# Reshaping a nanobody against aldoketomutase

The surface this nanobody covered on aldoketomutase ran from a helix into a long loop, with a short strand and turn alongside. The target sequence was: MPLIHTCYRIFEIERSVKFYEALGFEEVRRAPIRDEAINVFMNMPGDEGDGGPRLELTYNVGRDEPYDIGTGYGHIAITASDLDATLGRLAEQGIAPEKAPYRVREGGSRLCFVRDPDGYRIEIIEKVGPA

The starting nanobody was: EVQLVESGGGLVQPGGSLTLSCAASGSTSGIHLMAWYRQAPGKKRELVAGIYSDGSTYYMDSVKGRFTISRDNAKNSVYLQMNSLRAEDTAVYYCAAGELIRGGVYVAYWGQGTLVTVSS

Predicted structure:
């Protein structure tokens, strides 16, 4: 049985959607929950077939302050085929990696961490397609 | 407020060299990242090189070994030495400054850009 999704509470819908689109996500659907919230569901291409969407963004109506993510949150990880291009798209939104991209080991994949507009941490691991 | 002013762009032949400069002025104490981005016609803006407050540096793979970013803290300036230039390096180059906010690095300031053209 697959993992279905991770849920992030977000302060502004279009800001977060634009961020995850720069990472390669696509919005699958958007559903109001009575007059209390709006759920935005996003997925990576290729994840559709086993219980997607993988990402749920929840906007709660009437909130006046940003969320406190706390001290225990880690991150989610995604792959990117061209890390430099991904970082360029994020730069258009004013988002840069926390530190210079690096490799864990010689010959390994480049990776970096960014934070989304609400501060949720995302690990981006470069995977060049099959040689 | 921070202002970023680029200079040093121009026309150069393939294999040639240029040095880009970016002078930062204003309230610069909060800057965590100084970086160069570039945008070619019809293409997305890309992060070329960056230097963080701890001195660590980033280079995109296609420029590694050819470009060097450096910083002069006394002048609040960052430089991009570009060697062995290729036609595909043709772009408008932008200086950018990023701030650290709750663990994330966010570009808060952009320069107006300086054009680099690599052509025979």
């Amino acid at each position: 049985m697959p993992l279905i999704h991770t849920c992030y509470r977000i302060f502004e819908i279009e800001r977060s959607v634009k961020f995850y689109e720069a990472l390669g996500f696509e919005e699958v659907r958007r559903a109001p929950i009575r007059d209390e919230a709006i759920n935005v569901f996003m997925n990576m291409p290729g994840d559709e077939g086993d219980g997607g969407p993988r990402l749920e963004l929840t906007y709660n109506v009437g909130r006046d302050e940003p969320y406190d993510i706390g001290t225990g949150y880690g991150h989610i990880a995604i792959t990117a085929s061209d890390l430099d291009a991904t970082l360029g798209r994020l730069a258009e939104q004013g988002i840069a990696p926390e530190k210079a991209p690096y490799r864990v080991r010689e010959g390994g994949s480049r990776l970096c961490f960014v934070r989304d507009p609400d501060g949720y941490r995302i690990e981006i691991i470069e995977k060049v397609g099959p040689a | 407020e921070v202002q970023l002013v680029e200079s040093g762009g121009g026309l150069v032949q393939p294999g040639g060299s240029l040095t880009l400069s970016c002078a930062a002025s204003g309230s610069t104490s909060g800057i965590h990242l100084m970086a160069w981005y570039r945008q070619a016609p019809g293409k997305k803006r890309e992060l070329v090189a960056g230097i963080y407050s701890d001195g660590s540096t980033y280079y995109m793979d296609s420029v590694k070994g050819r470009f060097t970013i450096s910083r002069d803290n006394a002048k609040n300036s960052v430089y991009l030495q570009m060697n062995s230039l290729r036609a595909e390096d043709t772009a408008v180059y932008y200086c950018a400054a990023g701030e650290l906010i709750r663990g994330g690095v966010y570009v808060a300031y952009w320069g107006q850009g300086t054009l680099v053209t690599v052509s025979s």

Every structure and outcome here was predicted by computation, and none was verified by measurement. Numbering runs sequentially along each chain, without an antibody scheme.

At the start, the binder's framework lay against the helix, while its CDR2 and CDR3 loops met the target loop from Gly94 to Pro101. Each step mutated the best design so far, which we will call the parent.

## Y52D+V107Q

Binder Tyr52 hydrogen-bonded to the target's Pro97 backbone and rested against Glu98, Lys99 and Ala100. Binder Val107 paired backbones with target Gly94. For the binder carrying Y52D+V107Q, predicted association was strongly disfavored relative to the parent. No reliable pose emerged. Losing the ring's packing may have mattered, but the mutations cannot be separated.

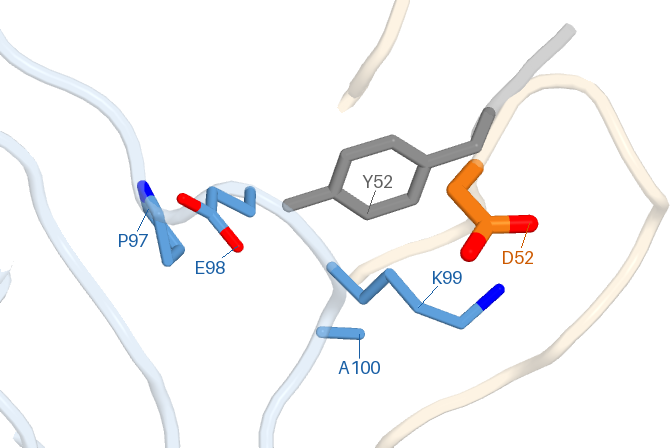
Y52D near target Pro97 to Ala100, with the old side chain gray, the new one orange and target residues blue. Throughout, dashed lines are the polar contacts of just the one model drawn; the discussion ignores those that don't recur across predictions.

## V105T

Binder Val105 made a backbone hydrogen bond with target Ala96 and nestled against Ala96, Pro97 and Glu98. Modelled engagement by the V105T variant waned. Threonine kept only the Ala96 contacts, and binder Met60 left target Asp84. Since threonine resembles valine in shape, its polar hydroxyl was the likely cost.

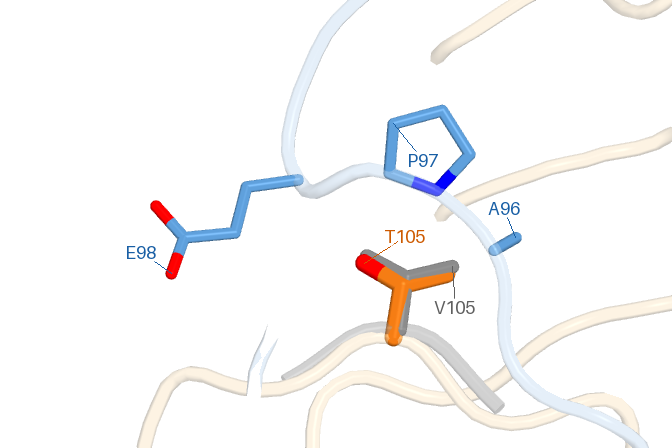
V105T beside target Ala96, Pro97 and Glu98.

## V105F

Next, that valine, lying along target Ala96 to Glu98, became phenylalanine. With V105F, affinity was expected to fall sharply. The binder could not be placed with confidence, suggesting that a nonpolar side chain here also had to be compact.

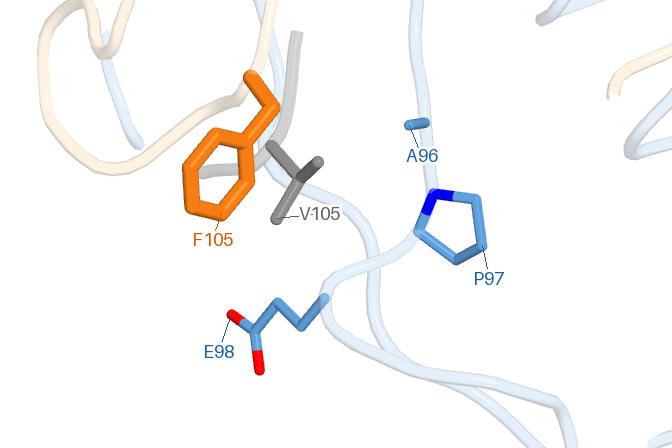
V105F with target Ala96, Pro97 and Glu98.

## V107W

Binder Val107, which leaned on target Gly94, became tryptophan. For this binder, computed association was less favorable than the parent's. Tryptophan kept the Gly94 contacts, reached target Ala91, Ile95 and Ala96, and hydrogen-bonded to the Ile95 backbone. Binder Tyr52 and Tyr58 gained hydrogen bonds too, while binder Asp61 lost its backbone bond to target Asp84. The contacts, mostly gains, did not explain the result.

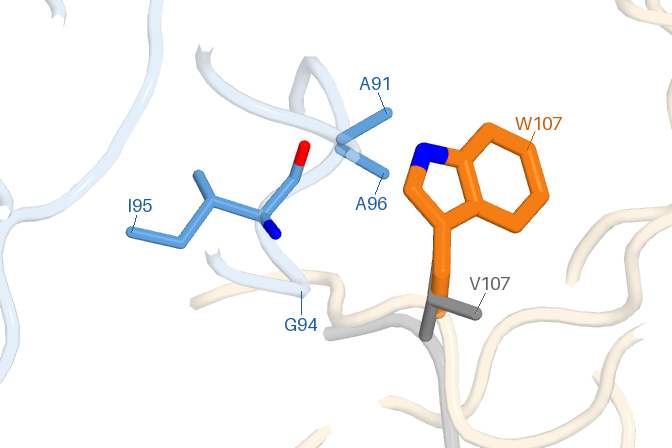
V107W among target Ala91, Gly94, Ile95 and Ala96.

## G104D

Binder Gly104 only grazed target Arg115. Predicted engagement by the G104D variant weakened. Aspartate formed a salt bridge with Arg115, as did binder Arg45 with target Glu92. However, binder Tyr106 let go of target Ile95 and Asp116, and binder Asp61 again lost its backbone bond. The charge pairs may have come at the price of a poorer fit.

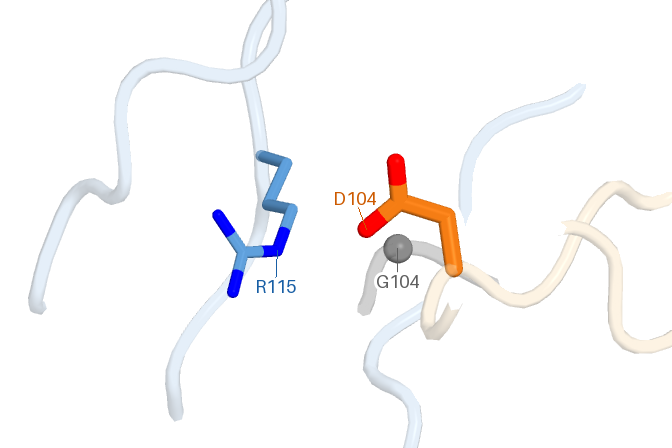
G104D next to target Arg115.

## Y52L+V107Y

This step replaced binder Tyr52, along target Pro97 to Ala100, and binder Val107, against target Gly94. With Y52L+V107Y, affinity was predicted to drop steeply. There was no dependable pose to inspect; removing one ring or adding the other could have been responsible.

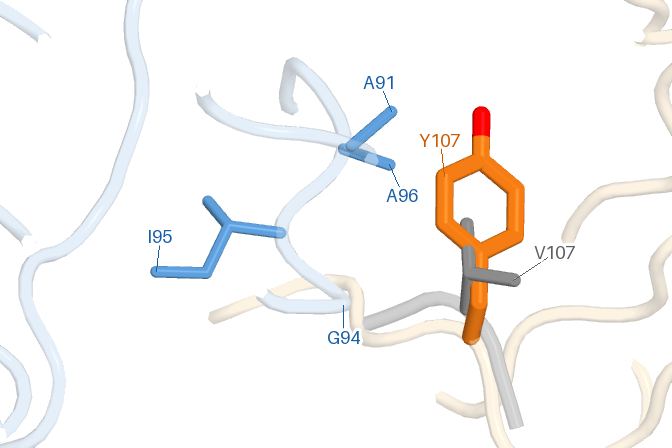
V107Y near target Ala91, Gly94, Ile95 and Ala96.

## Y52Q+G104W

Here binder Tyr52, on the target loop, changed together with Gly104, at the edge of target Arg115. For the binder carrying Y52Q+G104W, modelled association was heavily disfavored, and its placement was uncertain. This third setback without Tyr52 suggested that the ring mattered, although it was never mutated alone.

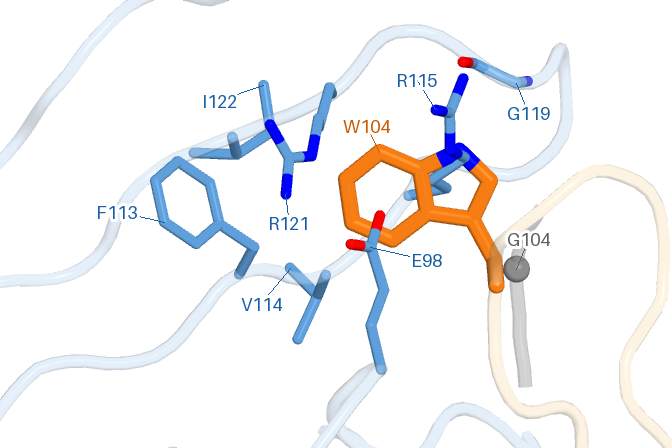
G104W overlaid on the parent's pose, with target residues including Glu98, Arg115 and Gly119.

## V105R

Binder Val105, against target Ala96 to Glu98, now became arginine. Computed engagement by this variant fell far below the parent's. No convincing pose appeared, despite the acidic Glu98 nearby. As with threonine and phenylalanine, the result fitted a preference for a small nonpolar side chain.

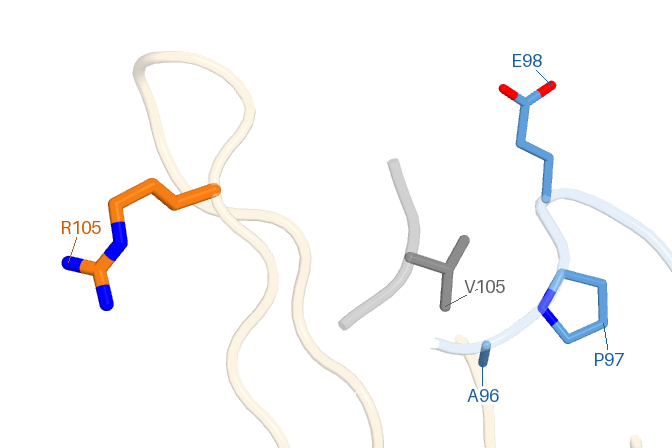
V105R overlaid on the parent's pose, beside target Ala96, Pro97 and Glu98.

## T57W+Y106K

Binder Thr57 brushed target Ala100, while binder Tyr106 lay on target Ile95 and hydrogen-bonded to the Asp116 backbone. With T57W+Y106K, affinity was expected to decrease. Tryptophan still only brushed Ala100, and lysine merely skimmed target Gly94. Losing the tyrosine's contacts was a plausible cause, though not an isolated one.

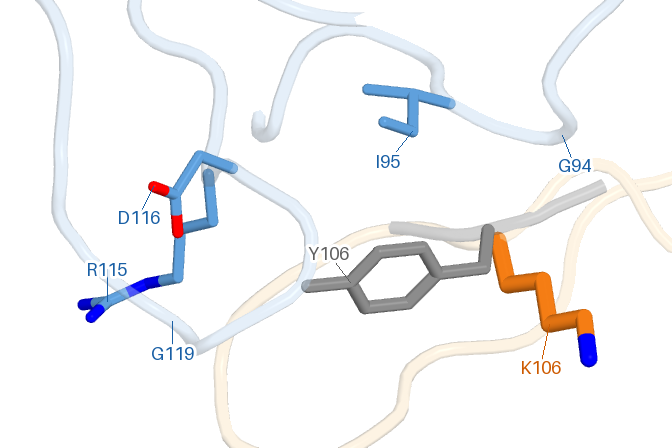
Y106K with target Gly94, Ile95, Arg115, Asp116 and Gly119.

## G98F+L100R

The parent was still the starting nanobody, in which neither Gly98 nor Leu100 of CDR3 touched the target consistently. For the binder carrying G98F+L100R, predicted association was strongly favored, and it became the parent.

Phenylalanine settled against target Ala91, Gly94 and Ala96, whereas arginine found no lasting partner. Binder Tyr58 left target Ala100, and binder Asp61 lost both its backbone bond to target Asp84 and its closeness to the like-charged Glu126. Small target residues leave room for a flat ring, so new packing was a reasonable explanation, although both mutations arrived together.

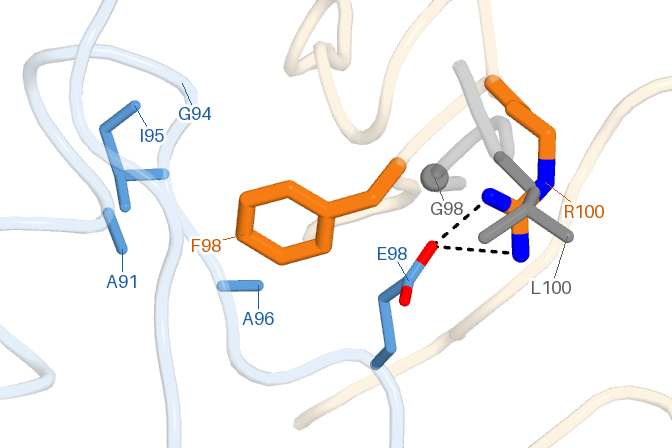
G98F+L100R with target Ala91, Gly94, Ile95, Ala96 and Glu98.

## S53R+Y58W

Binder Ser53 had no regular partner, while Tyr58 hydrogen-bonded to target Asp84 and Arg110 and rested on Pro101. Modelled engagement by the S53R+Y58W variant waned sharply. No trustworthy pose resulted, so crowding by either larger side chain remained a guess.

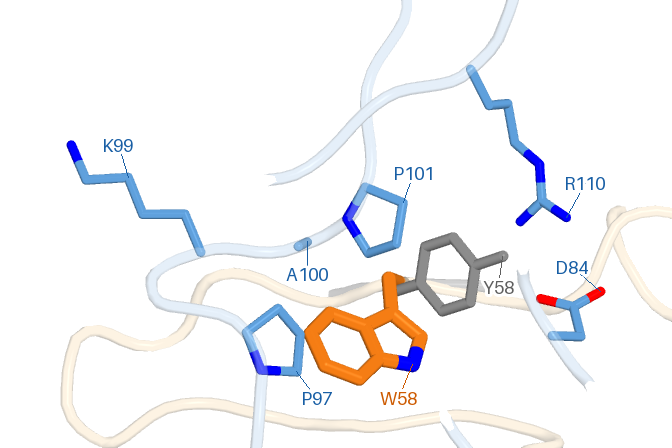
Y58W near target Asp84, Ala100, Pro101 and Arg110.

## A108P

Binder Ala108 lightly touched target Ala91 and Gly94. With A108P, affinity was predicted to decrease greatly. Proline pressed against Gly94, and binder Tyr58 regained target Ala100, neither of which explained the loss. Proline restricts the backbone, and may have strained the neighboring stretch that paired with the target loop.

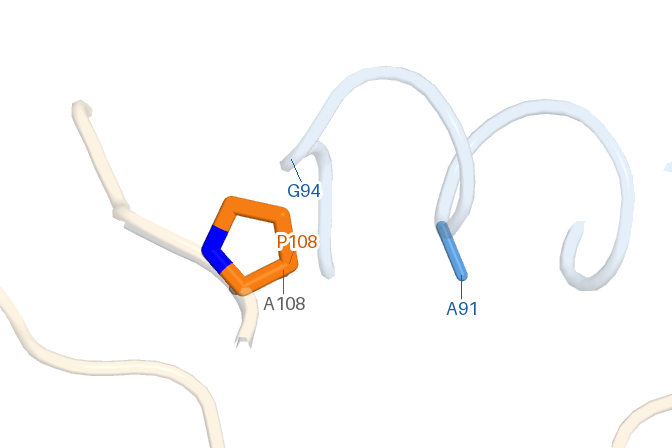
A108P beside target Ala91 and Gly94.

## F98L+Y106K

Binder Phe98 covered target Ala91, Gly94 and Ala96, while in this parent binder Tyr106 only skimmed target Gly94, Ala96 and Glu98. For the binder carrying F98L+Y106K, computed association was far less favorable, with no settled pose. Two aromatic rings had gone at once, and either loss could have contributed.

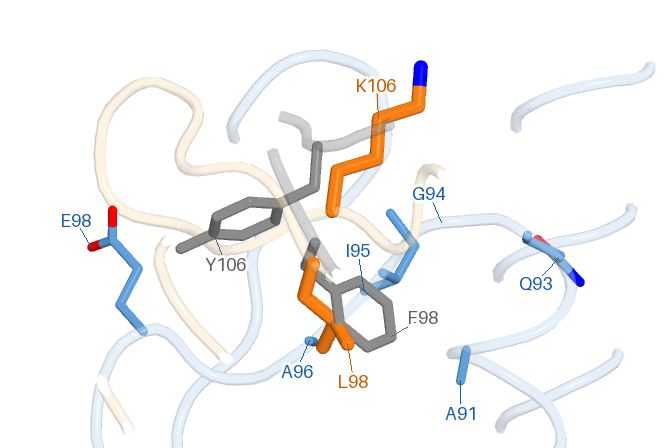
F98L+Y106K overlaid on the parent's pose, near target Ala91, Gln93 to Ala96, and Glu98.

## R100Q

Binder Arg100 made no persistent contact with the target. Predicted engagement by the R100Q variant intensified, making it the new parent. Glutamine found no steady partner either, although binder Tyr58 gained packing against target Leu87. The effect was probably indirect, and the contacts left its cause unclear.

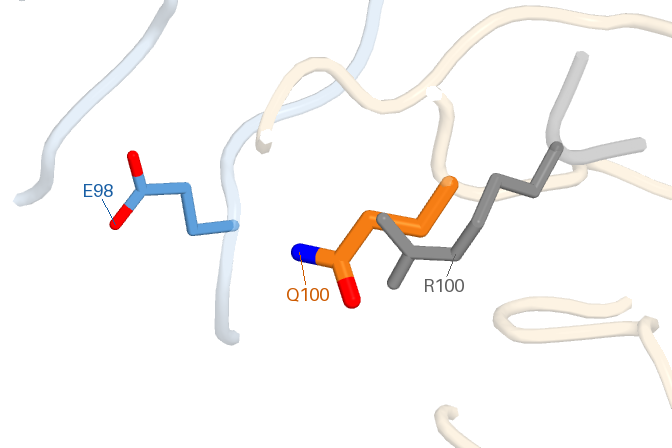
R100Q with target Glu98.

## Y58V+G104Q

Binder Tyr58 now hydrogen-bonded to target Asp84 and lay against Leu87 and Pro101, while binder Gly104 still grazed target Arg115. With Y58V+G104Q, affinity was expected to increase, and both mutations were kept.

Valine sat against target Ala100. Glutamine lay along target Arg115 and Gly119 and hydrogen-bonded to the backbones of Asp116 and Pro117. Binder Tyr106 also gained a bond to the target's Arg115 backbone. Unlike aspartate, glutamine can donate hydrogen bonds to backbone carbonyls, which may have suited this turn, but neither mutation was tested alone.

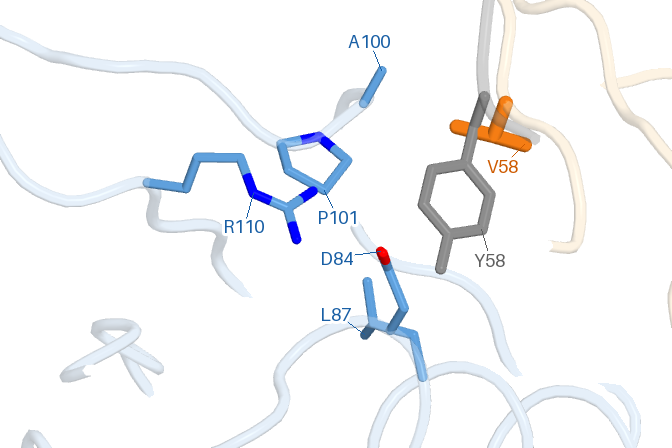
Y58V among target Asp84, Leu87, Ala100, Pro101 and Arg110.

## Y58V+G98F+L100Q+G104Q

The best design overall carried these four mutations and was predicted to bind far better than the start, with a confidently modelled interface. Its sequence was: EVQLVESGGGLVQPGGSLTLSCAASGSTSGIHLMAWYRQAPGKKRELVAGIYSDGSTVYMDSVKGRFTISRDNAKNSVYLQMNSLRAEDTAVYYCAAFEQIRGQVYVAYWGQGTLVTVSS

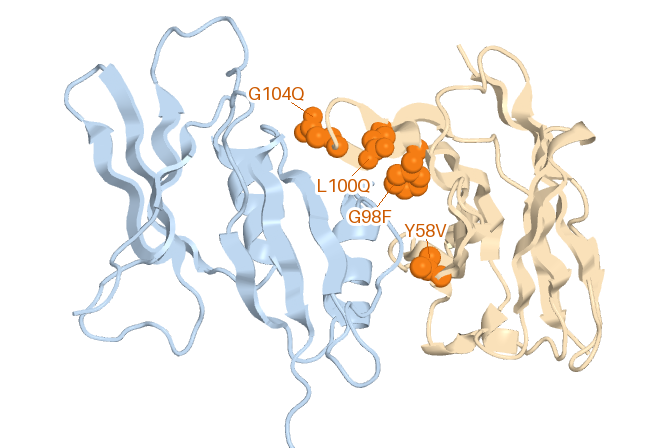
The whole final complex, with the target pale blue, the binder pale orange and the side chains that differ from the start as orange spheres.

So what did this target want? The predictions favored a CDR3 that paired backbones with target Ala96 and Gly94 through binder Val105 and Val107. Compact, nonpolar valine outperformed every alternative tried at both positions.

Around that pairing, they favored binder aromatics: Tyr37 on target Ala91, Tyr52 along Pro97, Lys99 and Ala100, Phe98 over Gly94 to Ala96, and Tyr106 against Ile95 and Pro117. Support for these came from contacts or paired mutations only. At the edges, the favored binder offered Gln104 to the turn's backbone, Val58 to target Ala100 and Lys64 for a salt bridge with target Asp84. At binder position 100, glutamine was preferred to arginine.

The predictions argued against polarity or bulk at binder position 105, large rings at 107, aspartate at 104, proline at 108 and, less certainly, giving up the aromatics at 52, 98 or 106. An added salt bridge or broader packing did not by itself ensure better predicted binding.